Student: What is the target, and where is its site?

Tutor: It is a helix-turn-helix domain-containing protein from Bradyrhizobium, possibly just one domain of it. The site spans helices and loops, mixing hydrophobic and charged side chains. Every structure and outcome here is computed rather than measured, so read any effect on binding as a prediction.

Student: The target sequence is: MMRRANEIDGIIGANLRFYRLMREMTQEQLGLAVGLSFQQIQKYEKALNRVAVSTLLDISKALDIPMVLFWTERQSAQSVTLEGREAQLPDAF

The starting binder, a nanobody numbered sequentially along its chain, is: QVQLVESGGGLVQAGGSLRLSCAASGSISSYYIMGWYRQAPGKQRELVATIGSNGVINYADSVKGRFTISRDNAKNTVYLQMNSLKPEDTAVYYCRHQQIVGPLVYSYWGQGTQVTVSS

Modelled complex:
């Protein structure tokens, strides 16, 4: 069964927000990197505006992620950040 | 698995310079951001500068014009040139490597190096 266009825009917006937050970028910082206002980024994240493919490509470069991840549906909460064991030691010595 | 080796911290007088380096080794993906965060006593860890595998650079406003991040791709090493240092730059500086493998995000931290700027 084909998904509605609004549902796909919702998936893209949610993934945009997720990867932006994982890269620790504000909406304003991302907007600046791609020549957009933070309000436009916010509208994309909320799926209030559709994102042109060329804009999505620019965003993927600014976040340094594969563009395909924006429309890859996550079936569960895939907010997994795996810690690197060799790089972490207790702060207290 | 990614291992990070940091070097270059120390004590310097205000107005001086230091150069930090961080070498990454192991299983490096094609999609990563690498750079430096810092944490002063009693403060939260904050971003200083990052450079992505695609060459995109980001600086904290407080260090723009004074700090320069660069990368040697052949050595998987990033450098932070810190000029015009101020006492408020005093912190432990942590190298960070964050990479994407499939849908997964992996984050690795160095052990930290102390930078102390005396007045």
């Amino acid at each position: 069964m084909m998904r509605r266009a609004n549902e796909i825009d919702g998936i893209i917006g949610a993934n945009l927000r997720f990867y932006r937050l994982m890269r620790e970028m504000t909406q304003e910082q991302l907007g600046l990197a791609v020549g957009l206002s933070f309000q436009q980024i916010q509208k994309y994240e909320k799926a209030l505006n559709r994102v042109a493919v060329s804009t999505l490509l620019d965003i993927s470069k600014a976040l340094d992620i594969p563009m395909v991840l924006f429309w890859t549906e996550r079936q569960s909460a895939q907010s997994v950040t795996l810690e690197g064991r060799e790089a972490q030691l207790p702060d207290a010595f | 698995q990614v291992q990070l080796v940091e070097s270059g911290g120390g004590l310097v007088q205000a107005g001086g310079s230091l150069r930090l380096s961080c070498a990454a080794s192991g299983s490096i993906s094609s999609y990563y951001i690498m750079g430096w965060y810092r944490q002063a006593p009693g403060k939260q860890r904050e971003l200083v500068a990052t450079i992505g595998s695609n060459g995109v650079i980001n600086y904290a406003d407080s260090v723009k014009g004074r700090f320069t991040i660069s990368r040697d791709n052949a050595k998987n090493t990033v450098y932070l040139q810190m000029n015009s240092l101020k006492p408020e730059d005093t912190a432990v500086y942590y190298c960070r490597h964050q990479q994407i493998v499939g849908p997964l995000v992996y984050s690795y931290w160095g052990q930290g190096t102390q930078v102390t700027v005396s007045s």

Each variant mutates the incumbent, the best binder so far. What about Y31W with V105I? Binder Tyr31 rests on target Ile65 and Pro66, while Val105 meets target Tyr19 and Met22 and pairs backbones with Leu82.

Tutor: The pair is predicted to be damaging. No reliable pose emerges, so contacts cannot tell us which mutation is responsible.

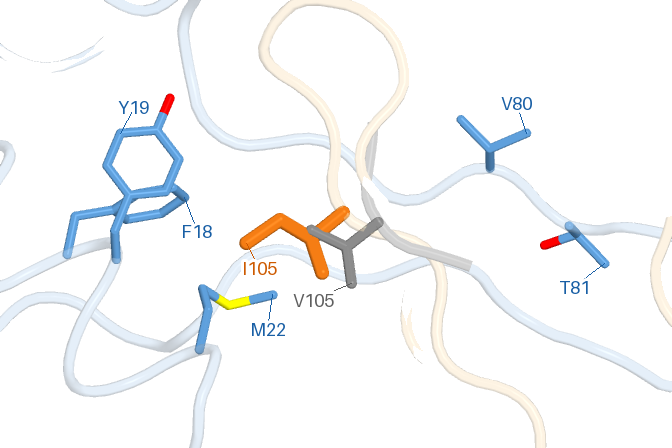
V105I is shown with the old side chain gray, the new one orange, and target residues including Phe18, Tyr19 and Met22 blue. These views use one predicted model apiece and draw its polar contacts as dashes; only those that persist from model to model count as bonds in the text.

Student: And G52Y with P103D? Gly52 grazes target Asp64, and Pro103 skims target Tyr19, Leu69 and Gln78.

Tutor: The calculation disfavors this variant and cannot place it confidently. Tyrosine might crowd the interface, but that is conjecture.

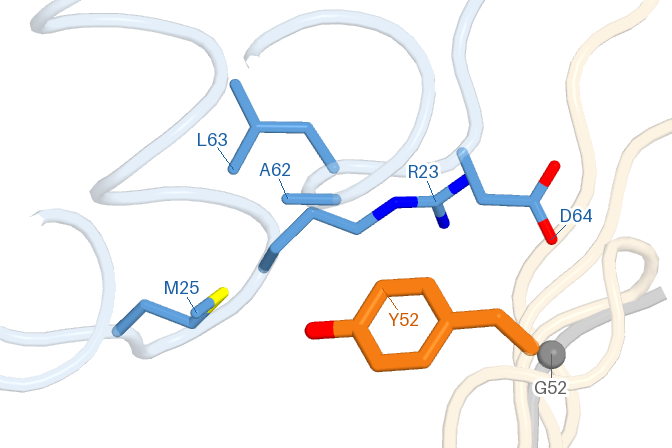
G52Y is overlaid on the earlier pose, near target Ala62, Leu63 and Asp64.

Student: In CDR3, Leu104 brushes target Val80 and Tyr108 lies against target Gly84. What do L104M and Y108F do?

Tutor: They are predicted to be tolerated, without gain, so the incumbent stays. Met104 settles against target Gln78 while Phe108 only grazes target Glu83, perhaps an even trade.

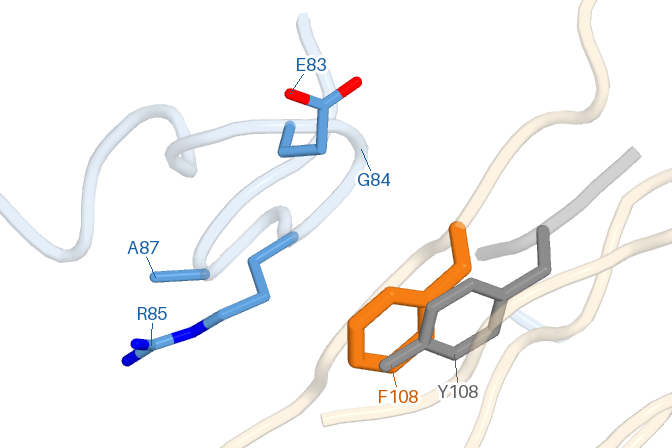
Y108F appears beside target Glu83, Gly84 and Arg85.

Student: What of Y31H with G52N? Tyr31 leans on target Ile65 and Pro66, and Gly52 hardly reaches target Asp64.

Tutor: This variant is predicted to be advantageous and becomes the incumbent. In a shifted pose, His31 hydrogen-bonds to target Asp64 and still touches Pro66. Asn52 lies against target Asp64 and bonds to the backbone of Lys61 and Ala62. Both polar groups plausibly suit this helix end, though their contributions cannot be separated.

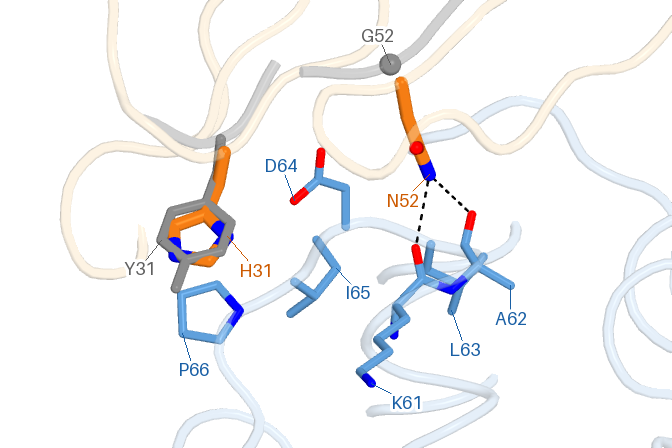
Y31H and G52N are shown along target Lys61 through Pro66.

Student: How about S30A with Y32V? Ser30 brushes target Asp64, to which binder Tyr32 now makes a backbone hydrogen bond.

Tutor: The prediction is neutral, and neither is kept. Val32 loses that bond, but binder His31 gains a backbone bond to target Arg23, possibly compensating.

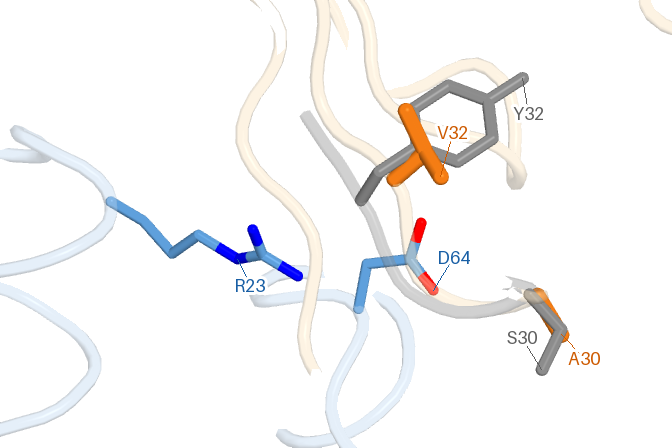
Y32V and S30A appear near target Arg23 and Asp64.

Student: Ile33 contacts target Arg23, and Val105 contacts target Met22. What happens with I33L and V105I?

Tutor: The calculation favors them, and both carry forward. The pose shifts, Leu33 stays on target Arg23, and Ile105 covers target Phe18 and Met22. A snugger hydrophobic fit may help, though neither mutation is isolated. V105I also accompanied Y31W, which casts suspicion on that tryptophan.

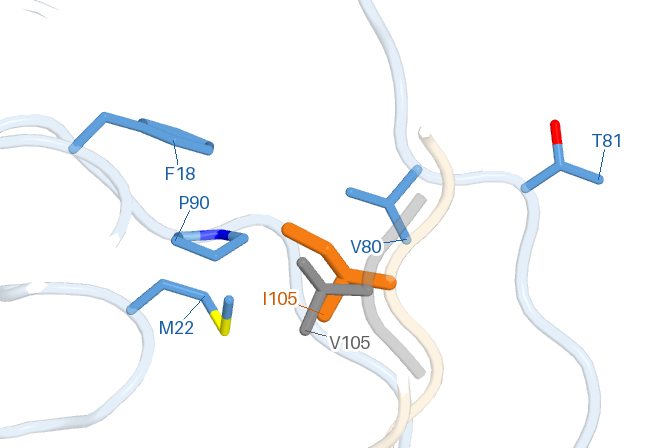
V105I is shown with target Phe18, Met22 and Val80.

Student: And Y108W alone, where tyrosine rests on target Gly84?

Tutor: It is predicted to be damaging. Trp108 adds target Arg85, but binder Gln98 loses its backbone bond to target Arg23, and Ile100 leaves target Pro66. The larger ring seems to disturb contacts elsewhere.

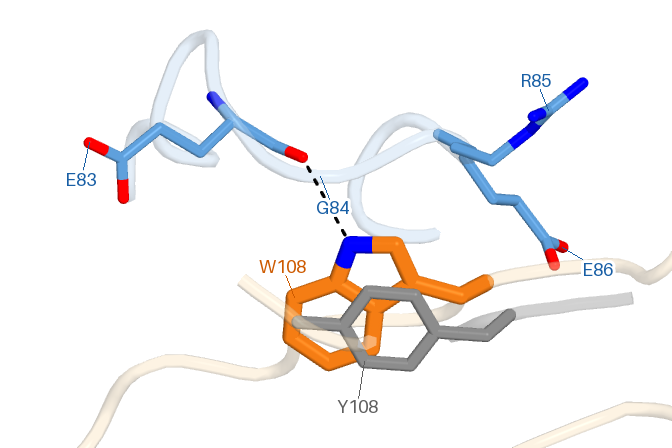
Y108W appears alongside target Glu83 through Glu86.

Student: What about L33G with S107P? Leu33 presses against target Arg23, while Ser107 skims target Glu83.

Tutor: They are strongly disfavored, with no dependable pose. Glycine removes a packing side chain and proline constrains the backbone; either could be responsible.

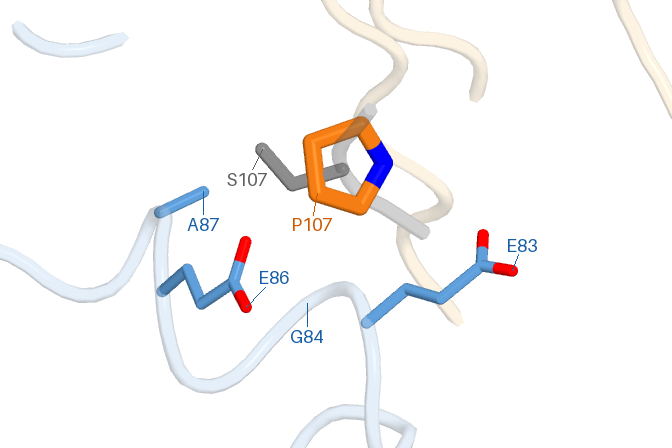
S107P is shown near target Glu83, Gly84 and Glu86.

Student: Ser53 hydrogen-bonds to target Asp64 through backbone and side chain, and Ile105 sits on target Phe18 and Met22. How do S53K and I105L fare?

Tutor: They are predicted to be severely damaging. Leu105 keeps both partners, but Lys53 merely rests against target Asp64, and binder Asn52 and Gln98 lose hydrogen bonds too. An opposite charge apparently cannot replace serine's close bonding, although leucine may share the blame.

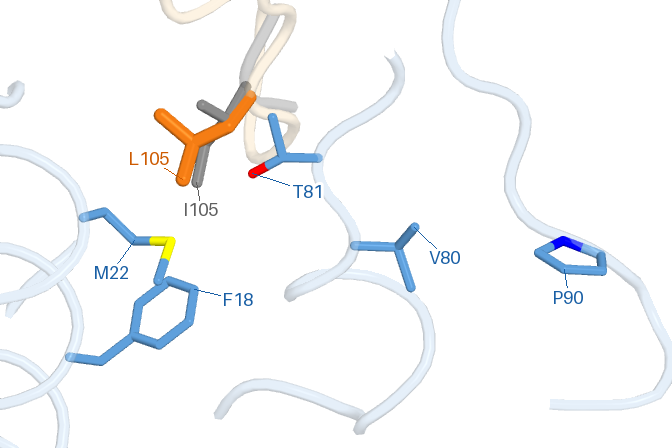
I105L appears with target Phe18, Met22 and Pro90.

Student: What about Q98M? Gln98 touches target Met22 and hydrogen-bonds to its backbone and to target Arg23.

Tutor: The calculation strongly disfavors it and finds no convincing pose. Methionine is similar in size but lacks the amide, so this lone mutation suggests that those hydrogen bonds anchor the interface.

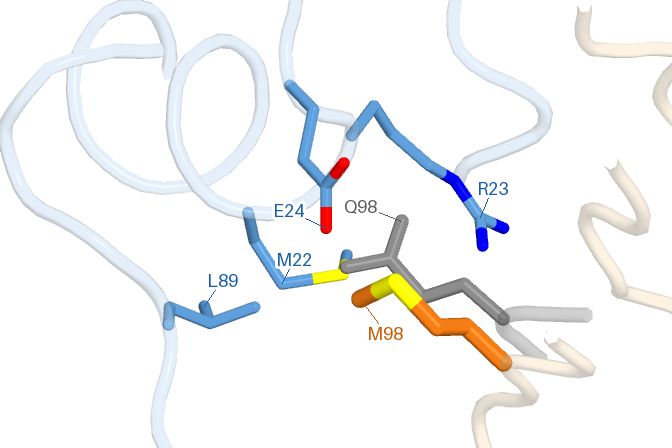
Q98M is shown beside target Met22, Arg23 and Glu24.

Student: And V56L with Y106W? Val56 touches target Ala62, while Tyr106 has no consistent partner.

Tutor: That variant is disfavored. Leu56 adds target Met25 and Ala33, and Trp106 reaches target Leu82. However, binder Asn52 and Gln98 lose bonds to target Lys61 and Arg23 respectively, which may outweigh the extra packing.

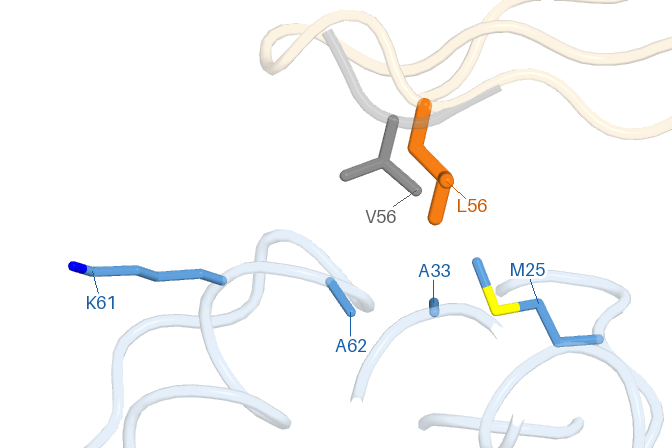
V56L appears among target Met25, Ala33 and Ala62.

Student: N52G and I105V restore starting residues. Asn52 bonds to the backbone of target Lys61 and Ala62, and Ile105 covers target Phe18 and Met22. What follows?

Tutor: Heavy damage is predicted. The pose shifts and Val105 retains both partners, whereas Gly52 makes no lasting contact. That points toward the missing asparagine without proving it.

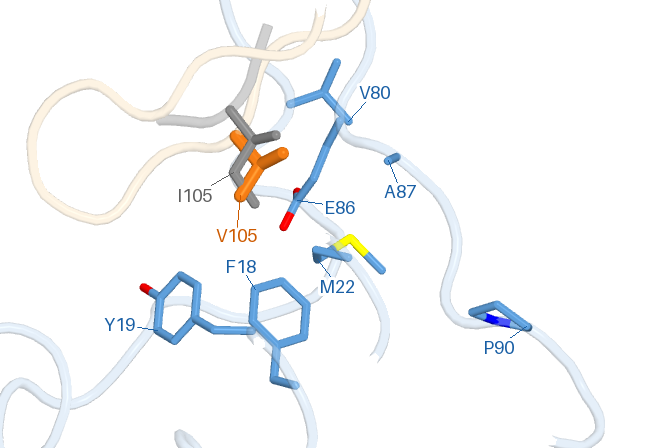
I105V is shown with target Phe18, Tyr19 and Met22.

Student: What of S30R with Y32L? Ser30 grazes target Asp64, and Tyr32 has its backbone bond there.

Tutor: They are disfavored by the calculation. Both new residues only skim target Asp64, and binder His31 stops packing against it. A looser hold on that aspartate may be the cost.

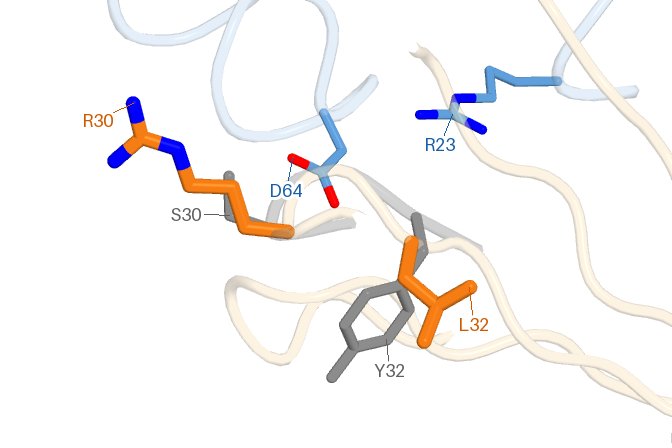
Y32L and S30R appear beside target Arg23 and Asp64.

Student: And Q98M with I105W? Gln98 bonds to target Met22 and Arg23, and Ile105 contacts target Phe18 and Met22.

Tutor: This is predicted to be highly damaging, with no reliable pose. Q98M does that alone, so we learn little about tryptophan.

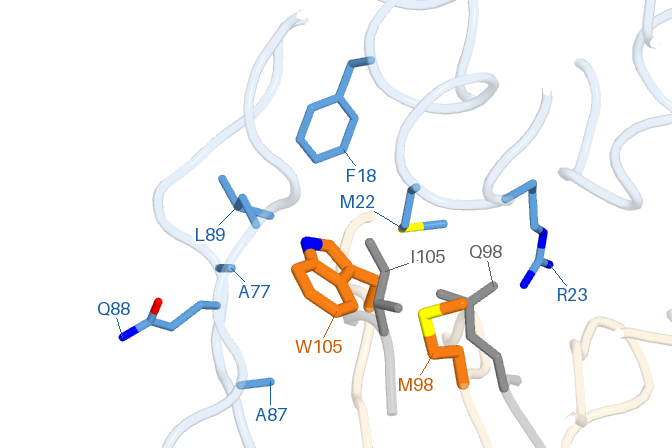
I105W and Q98M are shown near target Phe18, Met22 and Arg23.

Student: Arg96 forms a salt bridge with target Glu24, beside Gln98's bonds to target Met22 and Arg23. What about R96G with Q98E?

Tutor: The calculation heavily disfavors the pair and settles on no pose. Removing a positive charge and adding a negative one probably makes the binder repel target Glu24.

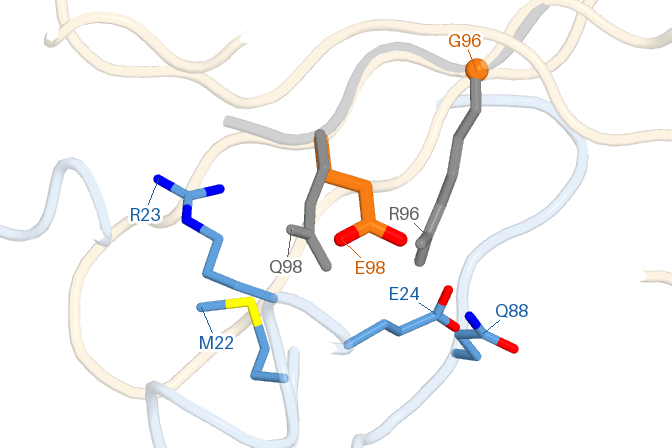
Q98E and R96G are overlaid on the earlier pose, by target Met22, Arg23 and Glu24.

Student: How about P103I with Y106E? Pro103 brushes target Leu69 and Gln78, and Tyr106 lacks a steady partner.

Tutor: They are predicted to be advantageous, giving a new incumbent. The pose shifts, yet Ile103 only grazes target Leu69 and Glu106 holds no stable contact. The contacts do not explain this gain.

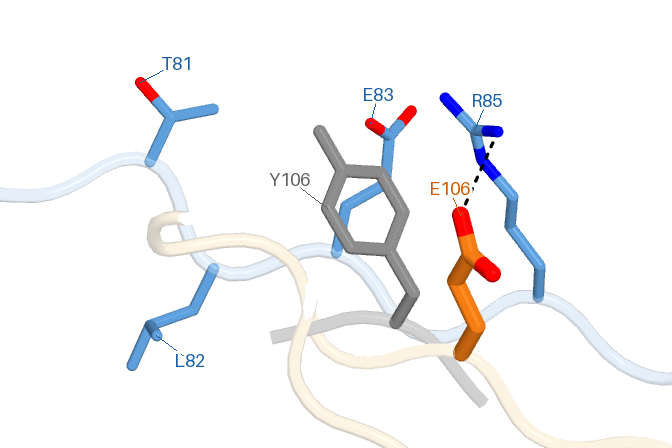
Y106E appears near target Leu82, Glu83 and Arg85.

Student: And I105H with S107Y? Ile105 rests on target Phe18 and Met22, while Ser107 skims target Glu86 and Ala87.

Tutor: They are strongly disfavored. His105 touches target Phe18, Tyr19 and Met22, and Tyr107 also reaches Met22, but binder Gln98 loses its backbone bond to target Arg23. Polarity or crowding at this hydrophobic patch could be responsible.

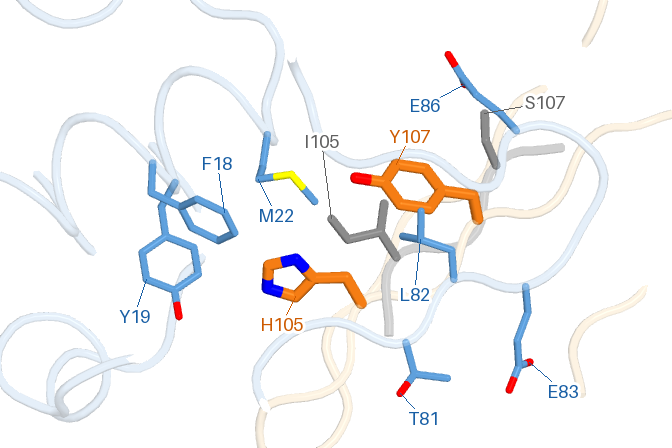
I105H and S107Y are shown with target Phe18, Tyr19, Met22 and Glu86.

Student: What about L33Q, where leucine lies against target Arg23?

Tutor: It is favored by the calculation and kept. Gln33 preserves the packing and adds a hydrogen bond to that arginine's backbone, the likely source of the gain.

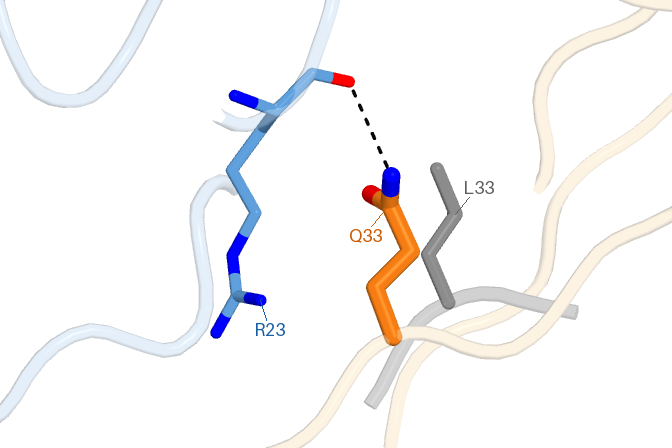
L33Q appears beside target Arg23.

Student: Which design is best overall?

Tutor: The last incumbent, carrying Y31H, I33Q, G52N, P103I, V105I and Y106E, is strongly favored over the start and has a confidently predicted interface. Its sequence is: QVQLVESGGGLVQAGGSLRLSCAASGSISSHYQMGWYRQAPGKQRELVATINSNGVINYADSVKGRFTISRDNAKNTVYLQMNSLKPEDTAVYYCRHQQIVGILIESYWGQGTQVTVSS

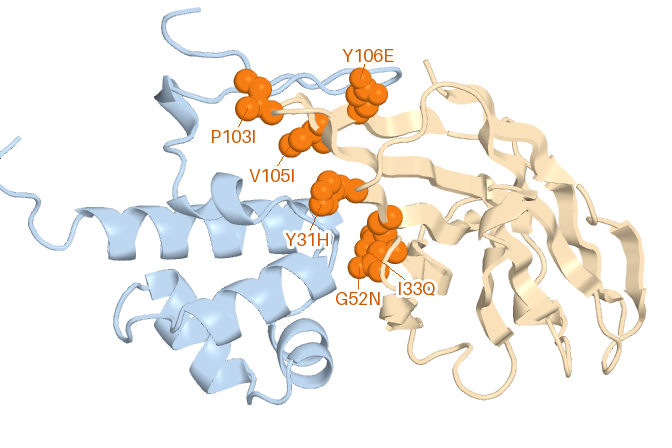
The final complex shows the target pale blue, the binder pale orange, and side chains that differ from the start as orange spheres.

Student: So what does this target want from a binder?

Tutor: The predictions favor well-placed hydrogen bonds in two regions. Around target Met22 to Glu24, they favor amides at binder positions 33 and 98, with Arg96 and Tyr37 engaging the glutamate. Around target Lys61 to Asp64, they favor the binder's compact polar His31, Asn52 and Ser53, supported by Asn54. Aliphatic side chains complete the modelled interface: binder Ile105 on target Phe18 and Met22, and binder Ile100 on target Met22, Ile65 and Pro66.

The evidence is cleanest for binder Gln33 and Gln98, since most other mutations come in pairs. The predictions argue against removing those amides, putting negative charge near target Glu24, or adding bulk that gains packing at the edges while costing central hydrogen bonds.